The target was a bacterial DUF433 domain-containing protein, possibly a single domain of it: METTLLNRITNNPAILTGKPVIRGMRISVEQILKMLARGISHEDILEEFPLLEDDDIKACLVYAANMISHDVERA

The starting binder was an antibody Fv: VH: QVQLVQSGAEVKKPGASVKVSCKAFGYLFLARAIHWVRQAPGQGLEWVGWIDPIDGETNYAQKFQGRVTMTRDTSISTAYMELSRLRSDDTAVYYCARSLNPGTALDIWGQGTMVTVSS VL: DIQMTQSPSSVSASVGDRVTIACRASESIYDNLNWYQQRPGKAPQLLIYAADNLESGVPSRFSGSGSGTDFTLTINSLQPEDFATYYCQQDFDLRSTFGGGTKLEIK

All structures and binding outcomes described here were computed, not measured. Numbering is sequential along each chain. Antibody residues are labelled heavy or light, and all others belong to the target.

The site spanned helices and loops. On the largely helical side, heavy Leu28, Leu30 and Ala31 covered a patch around target Ile40 and Phe49, while heavy Arg32 paired with target Glu48. Heavy Ile54 lay against target Lys34, Met35 and Arg38, and heavy Asp55 formed a salt bridge with that lysine. On the loop side, heavy Asn101 touched target Leu16, and the light chain met target Ala14, Thr17 and Arg26.

Round 1 tried light Asn32Glu, which I read as a large loss for predicted binding. The asparagine had hydrogen-bonded to target Arg26 and the Ala14 backbone. Glutamate formed a salt bridge with Arg26 and bonded to the Leu16 backbone instead. An amide can donate hydrogen bonds as well as accept them, which may have mattered more here than an opposite charge.

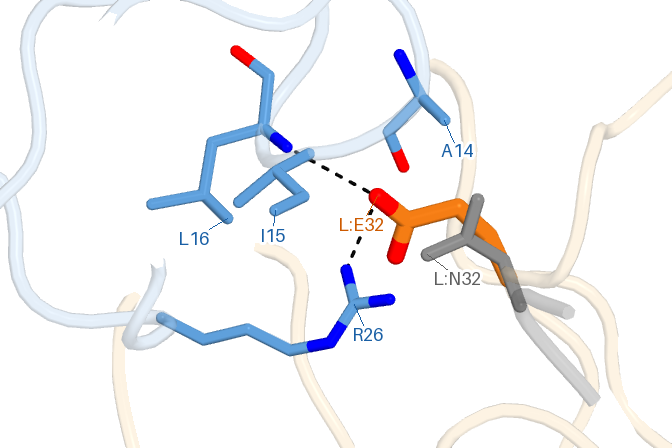
Light Asn32Glu, with the old side chain gray, the new one orange, and target Ala14, Ile15, Leu16 and Arg26 blue. Dashes in these pictures mark polar contacts in a single prediction; a bond that most other predictions lack is treated as absent in the text.

In the presence of heavy Ile54Tyr + Leu100Gln, modelled binding in round 2 appeared greatly diminished. The tyrosine kept isoleucine's contacts with target Lys34 and Arg38 but lost Met35, while the glutamine reached the Arg26 backbone, Ile27 and Phe49. Losing nonpolar packing on methionine was a plausible cost, though neither substitution was tested alone.

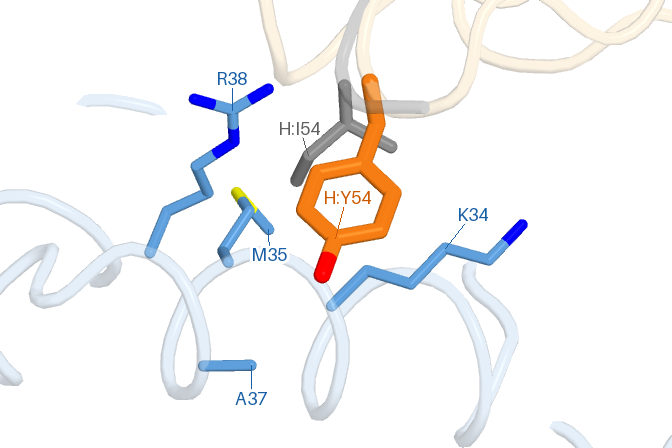
Heavy Ile54Tyr beside target Lys34, Met35 and Arg38.

The light Phe92Tyr + Leu94Tyr variant of round 3 was predicted to engage the target more strongly than the starting design, and became the current lead. Light Tyr94 kept leucine's packing on target Thr17 and added a hydrogen bond to the Leu16 backbone. Light Tyr92, like the phenylalanine before it, only grazed the loop. The added bond could explain the gain, but the result belonged to the pair.

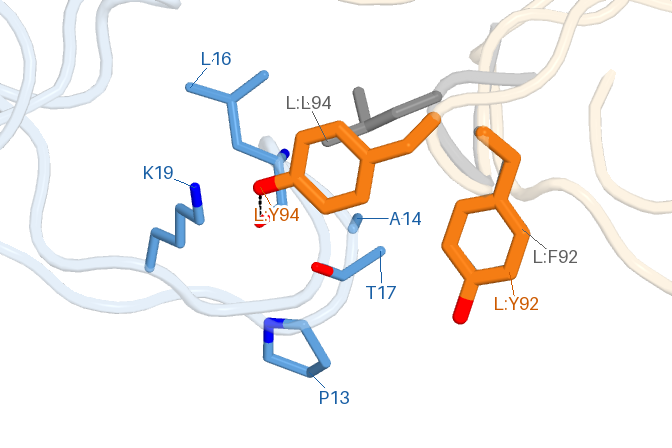
Light Phe92Tyr + Leu94Tyr near target Pro13, Leu16, Thr17 and Lys19.

Computed affinity after heavy Arg32Glu + Asn101Arg, in round 4, was sharply reduced. The first substitution replaced a salt bridge to target Glu48 with two neighbouring negative charges, a likely source of repulsion. The second traded packing on target Leu16 for contact with Gln31, and may have added to the loss.

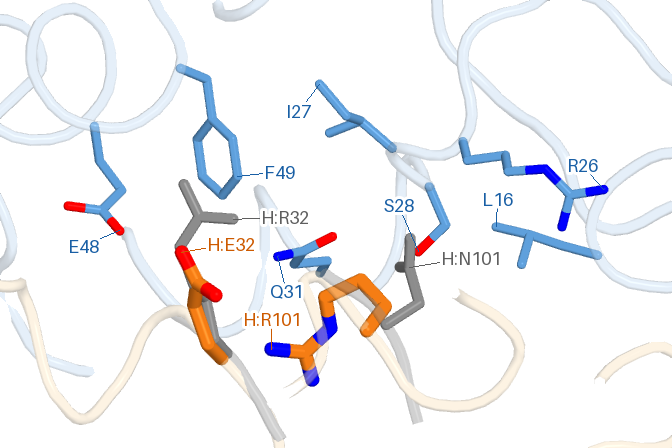
Heavy Arg32Glu + Asn101Arg with target Leu16, Gln31, Glu48 and Phe49.

Round 5 tested heavy Arg32Tyr, which improved predicted affinity and was carried forward. The salt bridge was gone, but tyrosine hydrogen-bonded to target Glu48 and packed against both it and Phe49. A ring with a polar tip apparently suited this mixed acidic and aromatic surface better than a positive charge did.

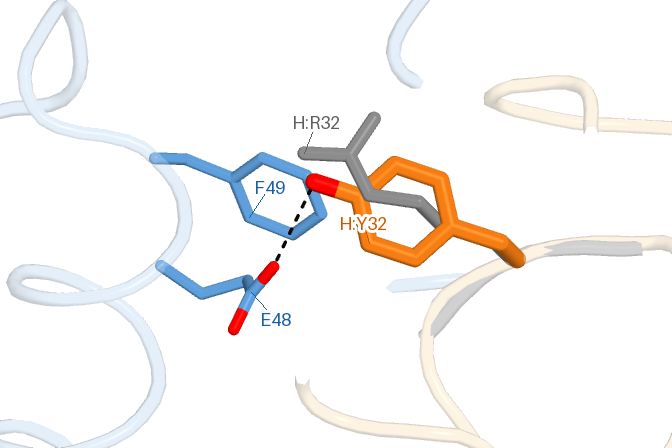
Heavy Arg32Tyr beside target Glu48 and Phe49.

Following heavy Thr104Gly + light Asp93Ser + light Tyr94Leu in round 6, the target was expected to be bound less well than by the current lead. Glycine gave up most of threonine's packing on target Arg26, and leucine lost tyrosine's contacts with Leu16 and Thr17. Light position 93 made no lasting contact either way. The salt bridge from light Asp31 to target Arg26 also disappeared, suggesting a looser hold on the loops.

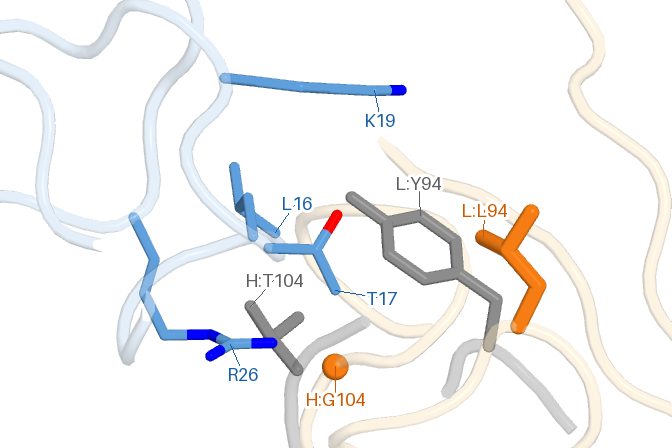
Heavy Thr104Gly + light Tyr94Leu with target Leu16, Thr17, Lys19 and Arg26.

Round 7 brought light Asn32Tyr, to my eye a large loss for modelled binding. The ring spread over target Ala14, Ile15, Leu16 and Arg26 and made backbone hydrogen bonds, but asparagine's bond to Arg26 was missing. Together with round 1, this suggested that the position favored a small neutral amide over extra charge or surface.

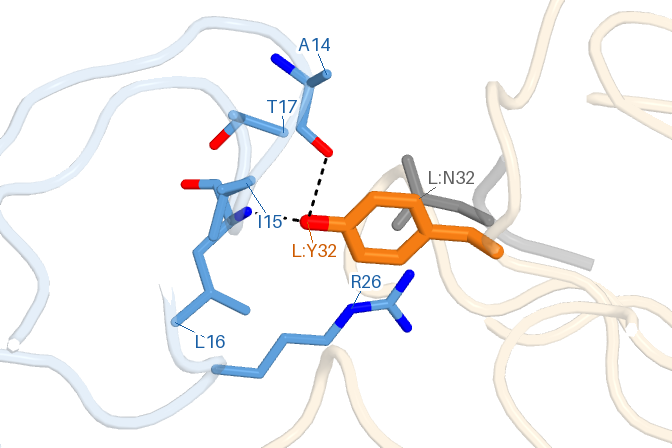
Light Asn32Tyr among target Ala14, Ile15, Leu16 and Arg26.

With heavy Ile54Lys + Glu57Tyr + Gly103Tyr present in round 8, predicted binding appeared much diminished. The isoleucine had packed against the target helix, whereas the other two residues had only brushed Lys34 and Leu16. The variant could not be placed reliably on the target, so no new contacts were available to explain the result.

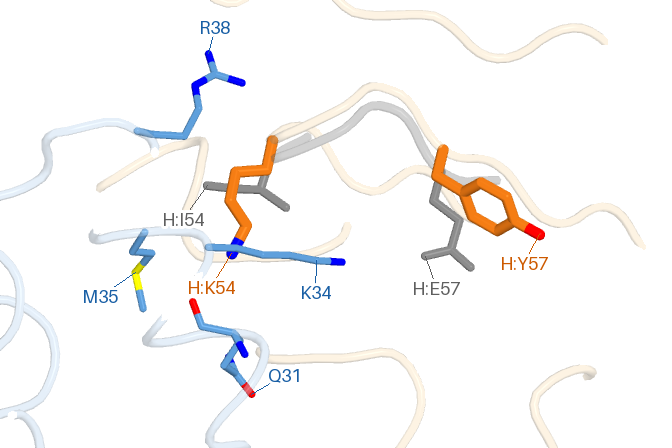
Heavy Ile54Lys + Glu57Tyr, laid onto the earlier design's pose, near target Gln31, Lys34, Met35 and Arg38.

In round 9, the heavy Ala33Val + Leu100Val + Gly103Gln variant engaged the target more strongly in the model, and became the current lead. Where glycine had offered almost nothing, heavy Gln103 packed on target Leu16 and hydrogen-bonded to Thr17. Heavy Val100 lost contact with target Ile27 but kept Phe49 and a backbone bond to Gln31, and heavy position 33 remained out of steady contact. Nearby, light Tyr94 exchanged packing on target Thr17 for a bond to Lys19. Glutamine's reach was a plausible contributor, though it was not isolated.

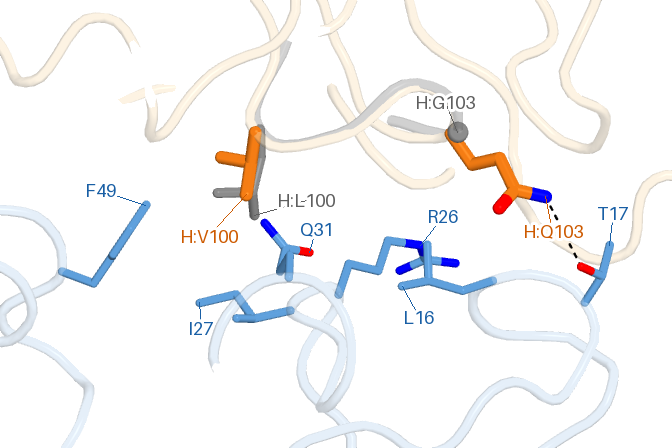
Heavy Leu100Val + Gly103Gln with target Leu16, Thr17, Ile27, Gln31 and Phe49.

Predicted affinity after heavy Tyr27Arg, in round 10, was reduced. The tyrosine had scarcely reached target Glu48, while arginine formed salt bridges with both Glu47 and Glu48. These contacts did not explain the decline, although exposed ion pairs often yield little because water already solvates both partners well.

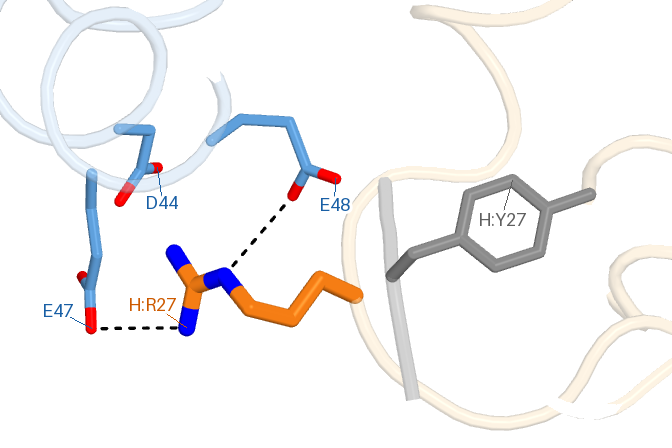
Heavy Tyr27Arg near target Asp44, Glu47 and Glu48.

Round 11 tested heavy Leu28Val + Asn101Val + Gln103Asp, which greatly weakened computed affinity. The shorter heavy Val28 no longer reached target Ile40. Heavy Val101 still packed on target Leu16 but lacked asparagine's hydrogen bonds to Gln31 and the Arg26 backbone, and the aspartate lost the bond to Thr17. Keeping Leu16 covered was apparently not enough.

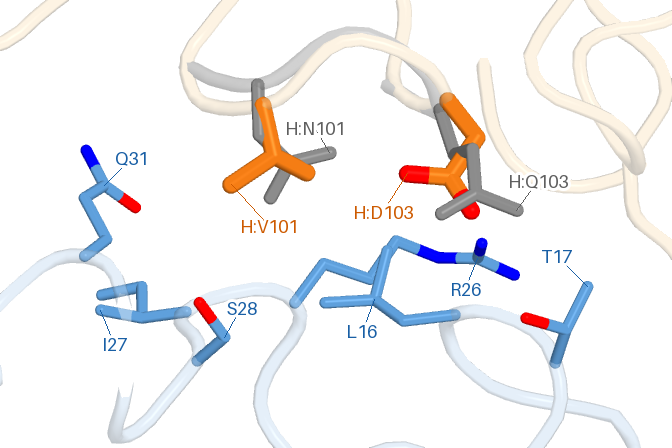
Heavy Asn101Val + Gln103Asp with target Leu16, Thr17, Arg26 and Gln31.

Following heavy Leu28Lys + Ile54Asp + Asn101Gln in round 12, binding was expected to be far worse than with the current lead. The lysine and aspartate gained salt bridges with target Asp44 and Arg38, respectively, but gave up packing on Ile40 and Met35. The glutamine bonded to Ser28 and Gln31 while missing the Arg26 backbone. New charge pairs seemed poor compensation for the contacts lost.

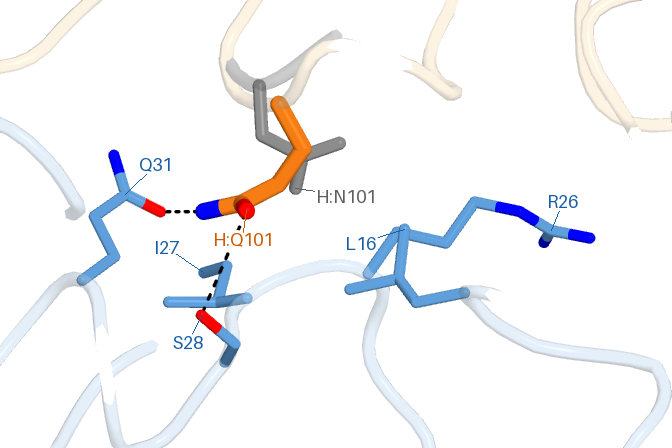
Heavy Asn101Gln among target Leu16, Arg26, Ser28 and Gln31.

Round 13 tried light Tyr94Trp, which I took as essentially a non-event for predicted binding. Tyrosine's hydrogen bond to target Lys19 dwindled to a glancing contact, implying that this bond was dispensable when another aromatic residue filled the position. The current lead kept its tyrosine.

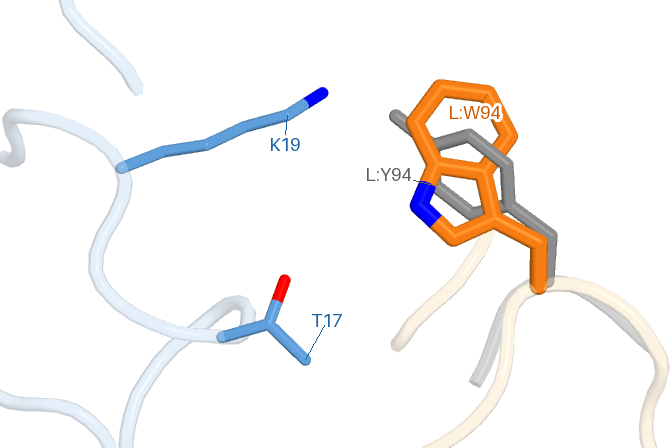
Light Tyr94Trp beside target Thr17 and Lys19.

In the presence of heavy Val100Asn + Asn101Ser, computed binding in round 14 appeared greatly diminished. Heavy Asn100 gained a bond to the target Arg26 backbone but lost valine's packing on Phe49. The serine, probably too short, made neither of the original asparagine's hydrogen bonds and only skimmed Leu16 and Gln31.

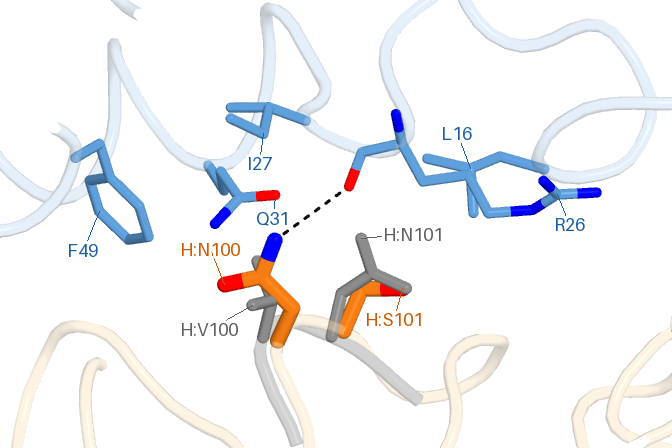
Heavy Val100Asn + Asn101Ser with target Leu16, Arg26, Gln31 and Phe49.

The heavy Val100Lys + Gln103Leu variant of round 15 was predicted to engage the target less strongly than the current lead. Lysine preserved valine's contacts with target Gln31 and Phe49, and leucine stayed on Leu16 but could not replace glutamine's bond to Thr17. Either that missing bond or a charge beside the nonpolar patch could have been responsible.

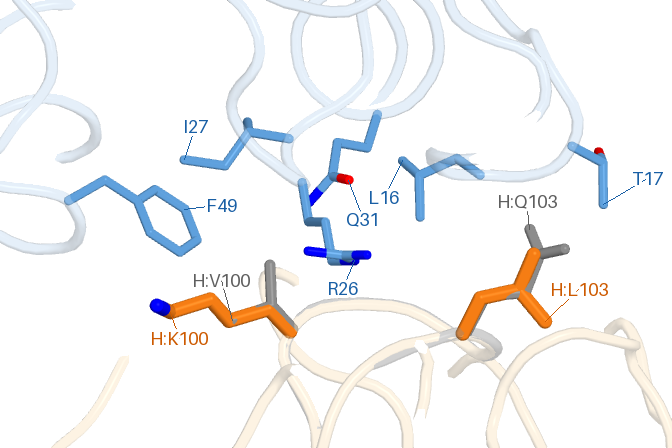
Heavy Val100Lys + Gln103Leu with target Leu16, Thr17, Gln31 and Phe49.

Modelled affinity after heavy Tyr27Arg + light Tyr30Pro + light Tyr92Met, in round 16, was much reduced. The arginine again paired with target Glu48, and methionine kept the packing on Thr17. Proline retained Ala14 but lost Pro13, and the unchanged light Asn32 lost both its hydrogen bonds. Since the arginine alone had cost less, the light substitutions probably added to the loss, perhaps because proline reshaped its loop.

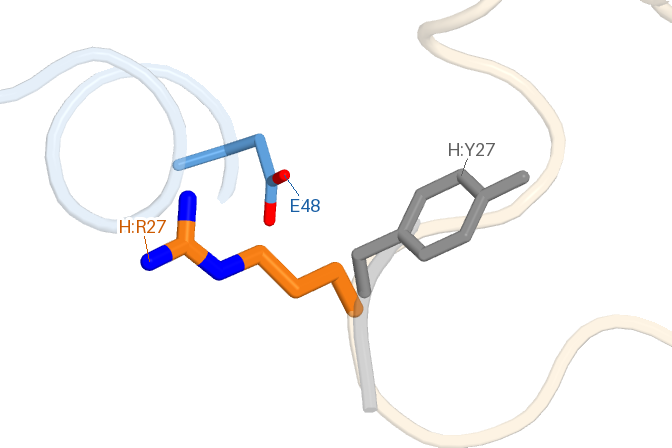
Heavy Tyr27Arg beside target Glu48.

Round 17 tested heavy Leu30Pro + Arg98Leu, which severely weakened predicted affinity. Proline surrendered most of the packing on target Ile40, and heavy position 98 lost its faint contact with Glu48. The antibody shifted on the target, with heavy Val100 leaving Gln31 and Phe49 and heavy Asn101 coming off Leu16. One or both original residues may have supported the shape of the binding loops.

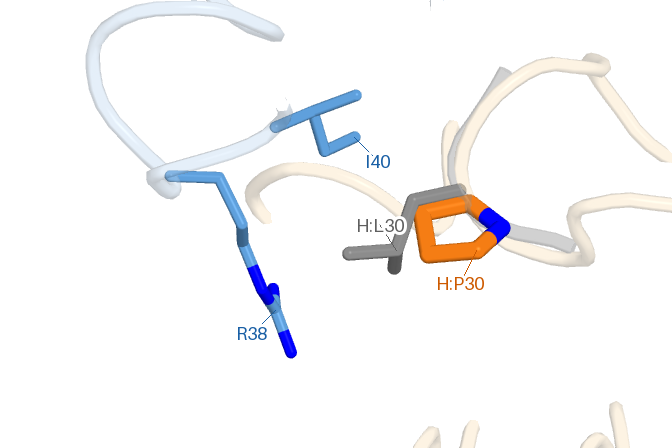
Heavy Leu30Pro near target Arg38 and Ile40.

Following heavy Asp55Glu + heavy Asn101Gln + light Tyr30Met in round 18, the target was expected to be bound far less well than by the current lead. Glutamate lost the salt bridge to target Lys34, and glutamine exchanged the bonds to Arg26 and Gln31 for one to Ser28. Methionine kept the packing on Pro13 and Ala14. Each heavy substitution added just one methylene group, suggesting that length mattered even when the chemistry was conserved.

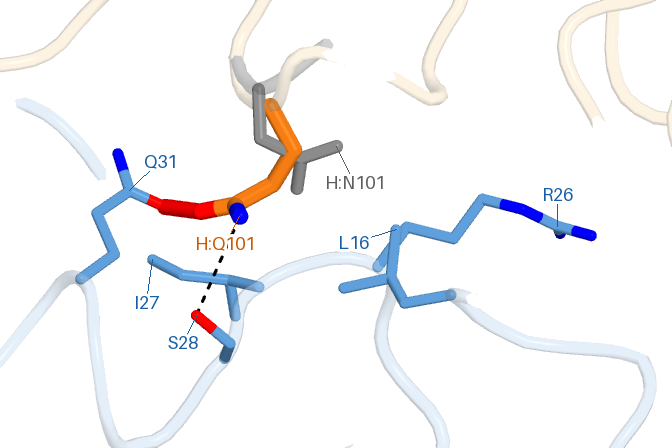
Heavy Asn101Gln with target Leu16, Arg26, Ile27, Ser28 and Gln31.

The best design overall was the lead from round 9, predicted to bind far better than the start. It carried heavy Arg32Tyr + Ala33Val + Leu100Val + Gly103Gln and light Phe92Tyr + Leu94Tyr: VH: QVQLVQSGAEVKKPGASVKVSCKAFGYLFLAYVIHWVRQAPGQGLEWVGWIDPIDGETNYAQKFQGRVTMTRDTSISTAYMELSRLRSDDTAVYYCARSVNPQTALDIWGQGTMVTVSS VL: DIQMTQSPSSVSASVGDRVTIACRASESIYDNLNWYQQRPGKAPQLLIYAADNLESGVPSRFSGSGSGTDFTLTINSLQPEDFATYYCQQDYDYRSTFGGGTKLEIK

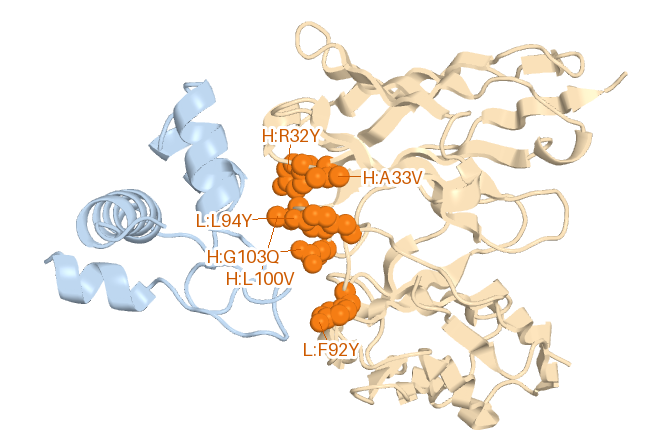
The final complex, with the target pale blue, the binder pale orange and the side chains that differ from the start as orange spheres.

On the helical side of this target, the predictions favored nonpolar packing edged with polar contacts. That meant leucines at heavy 28 and 30 against target Ile40, isoleucine at heavy 54 against Met35, valine at heavy 100 against Phe49, and a short aspartate at heavy 55 for Lys34. Tyrosine at heavy 32, meeting both Glu48 and Phe49, was the one gain traced to a single substitution.

Toward the loops, they favored amides of suitable length: asparagine at light 32 for target Ala14 and Arg26, asparagine at heavy 101 for Arg26 and Gln31, and glutamine at heavy 103 for Leu16 and Thr17. Every variant that replaced heavy Asn101 fared far worse, though always with other substitutions present. At light 94, tyrosine and tryptophan served about equally. The predictions argued against trading packing or amide hydrogen bonds for new salt bridges, placing an acid beside target Glu48, and putting proline at position 30 of either antibody chain.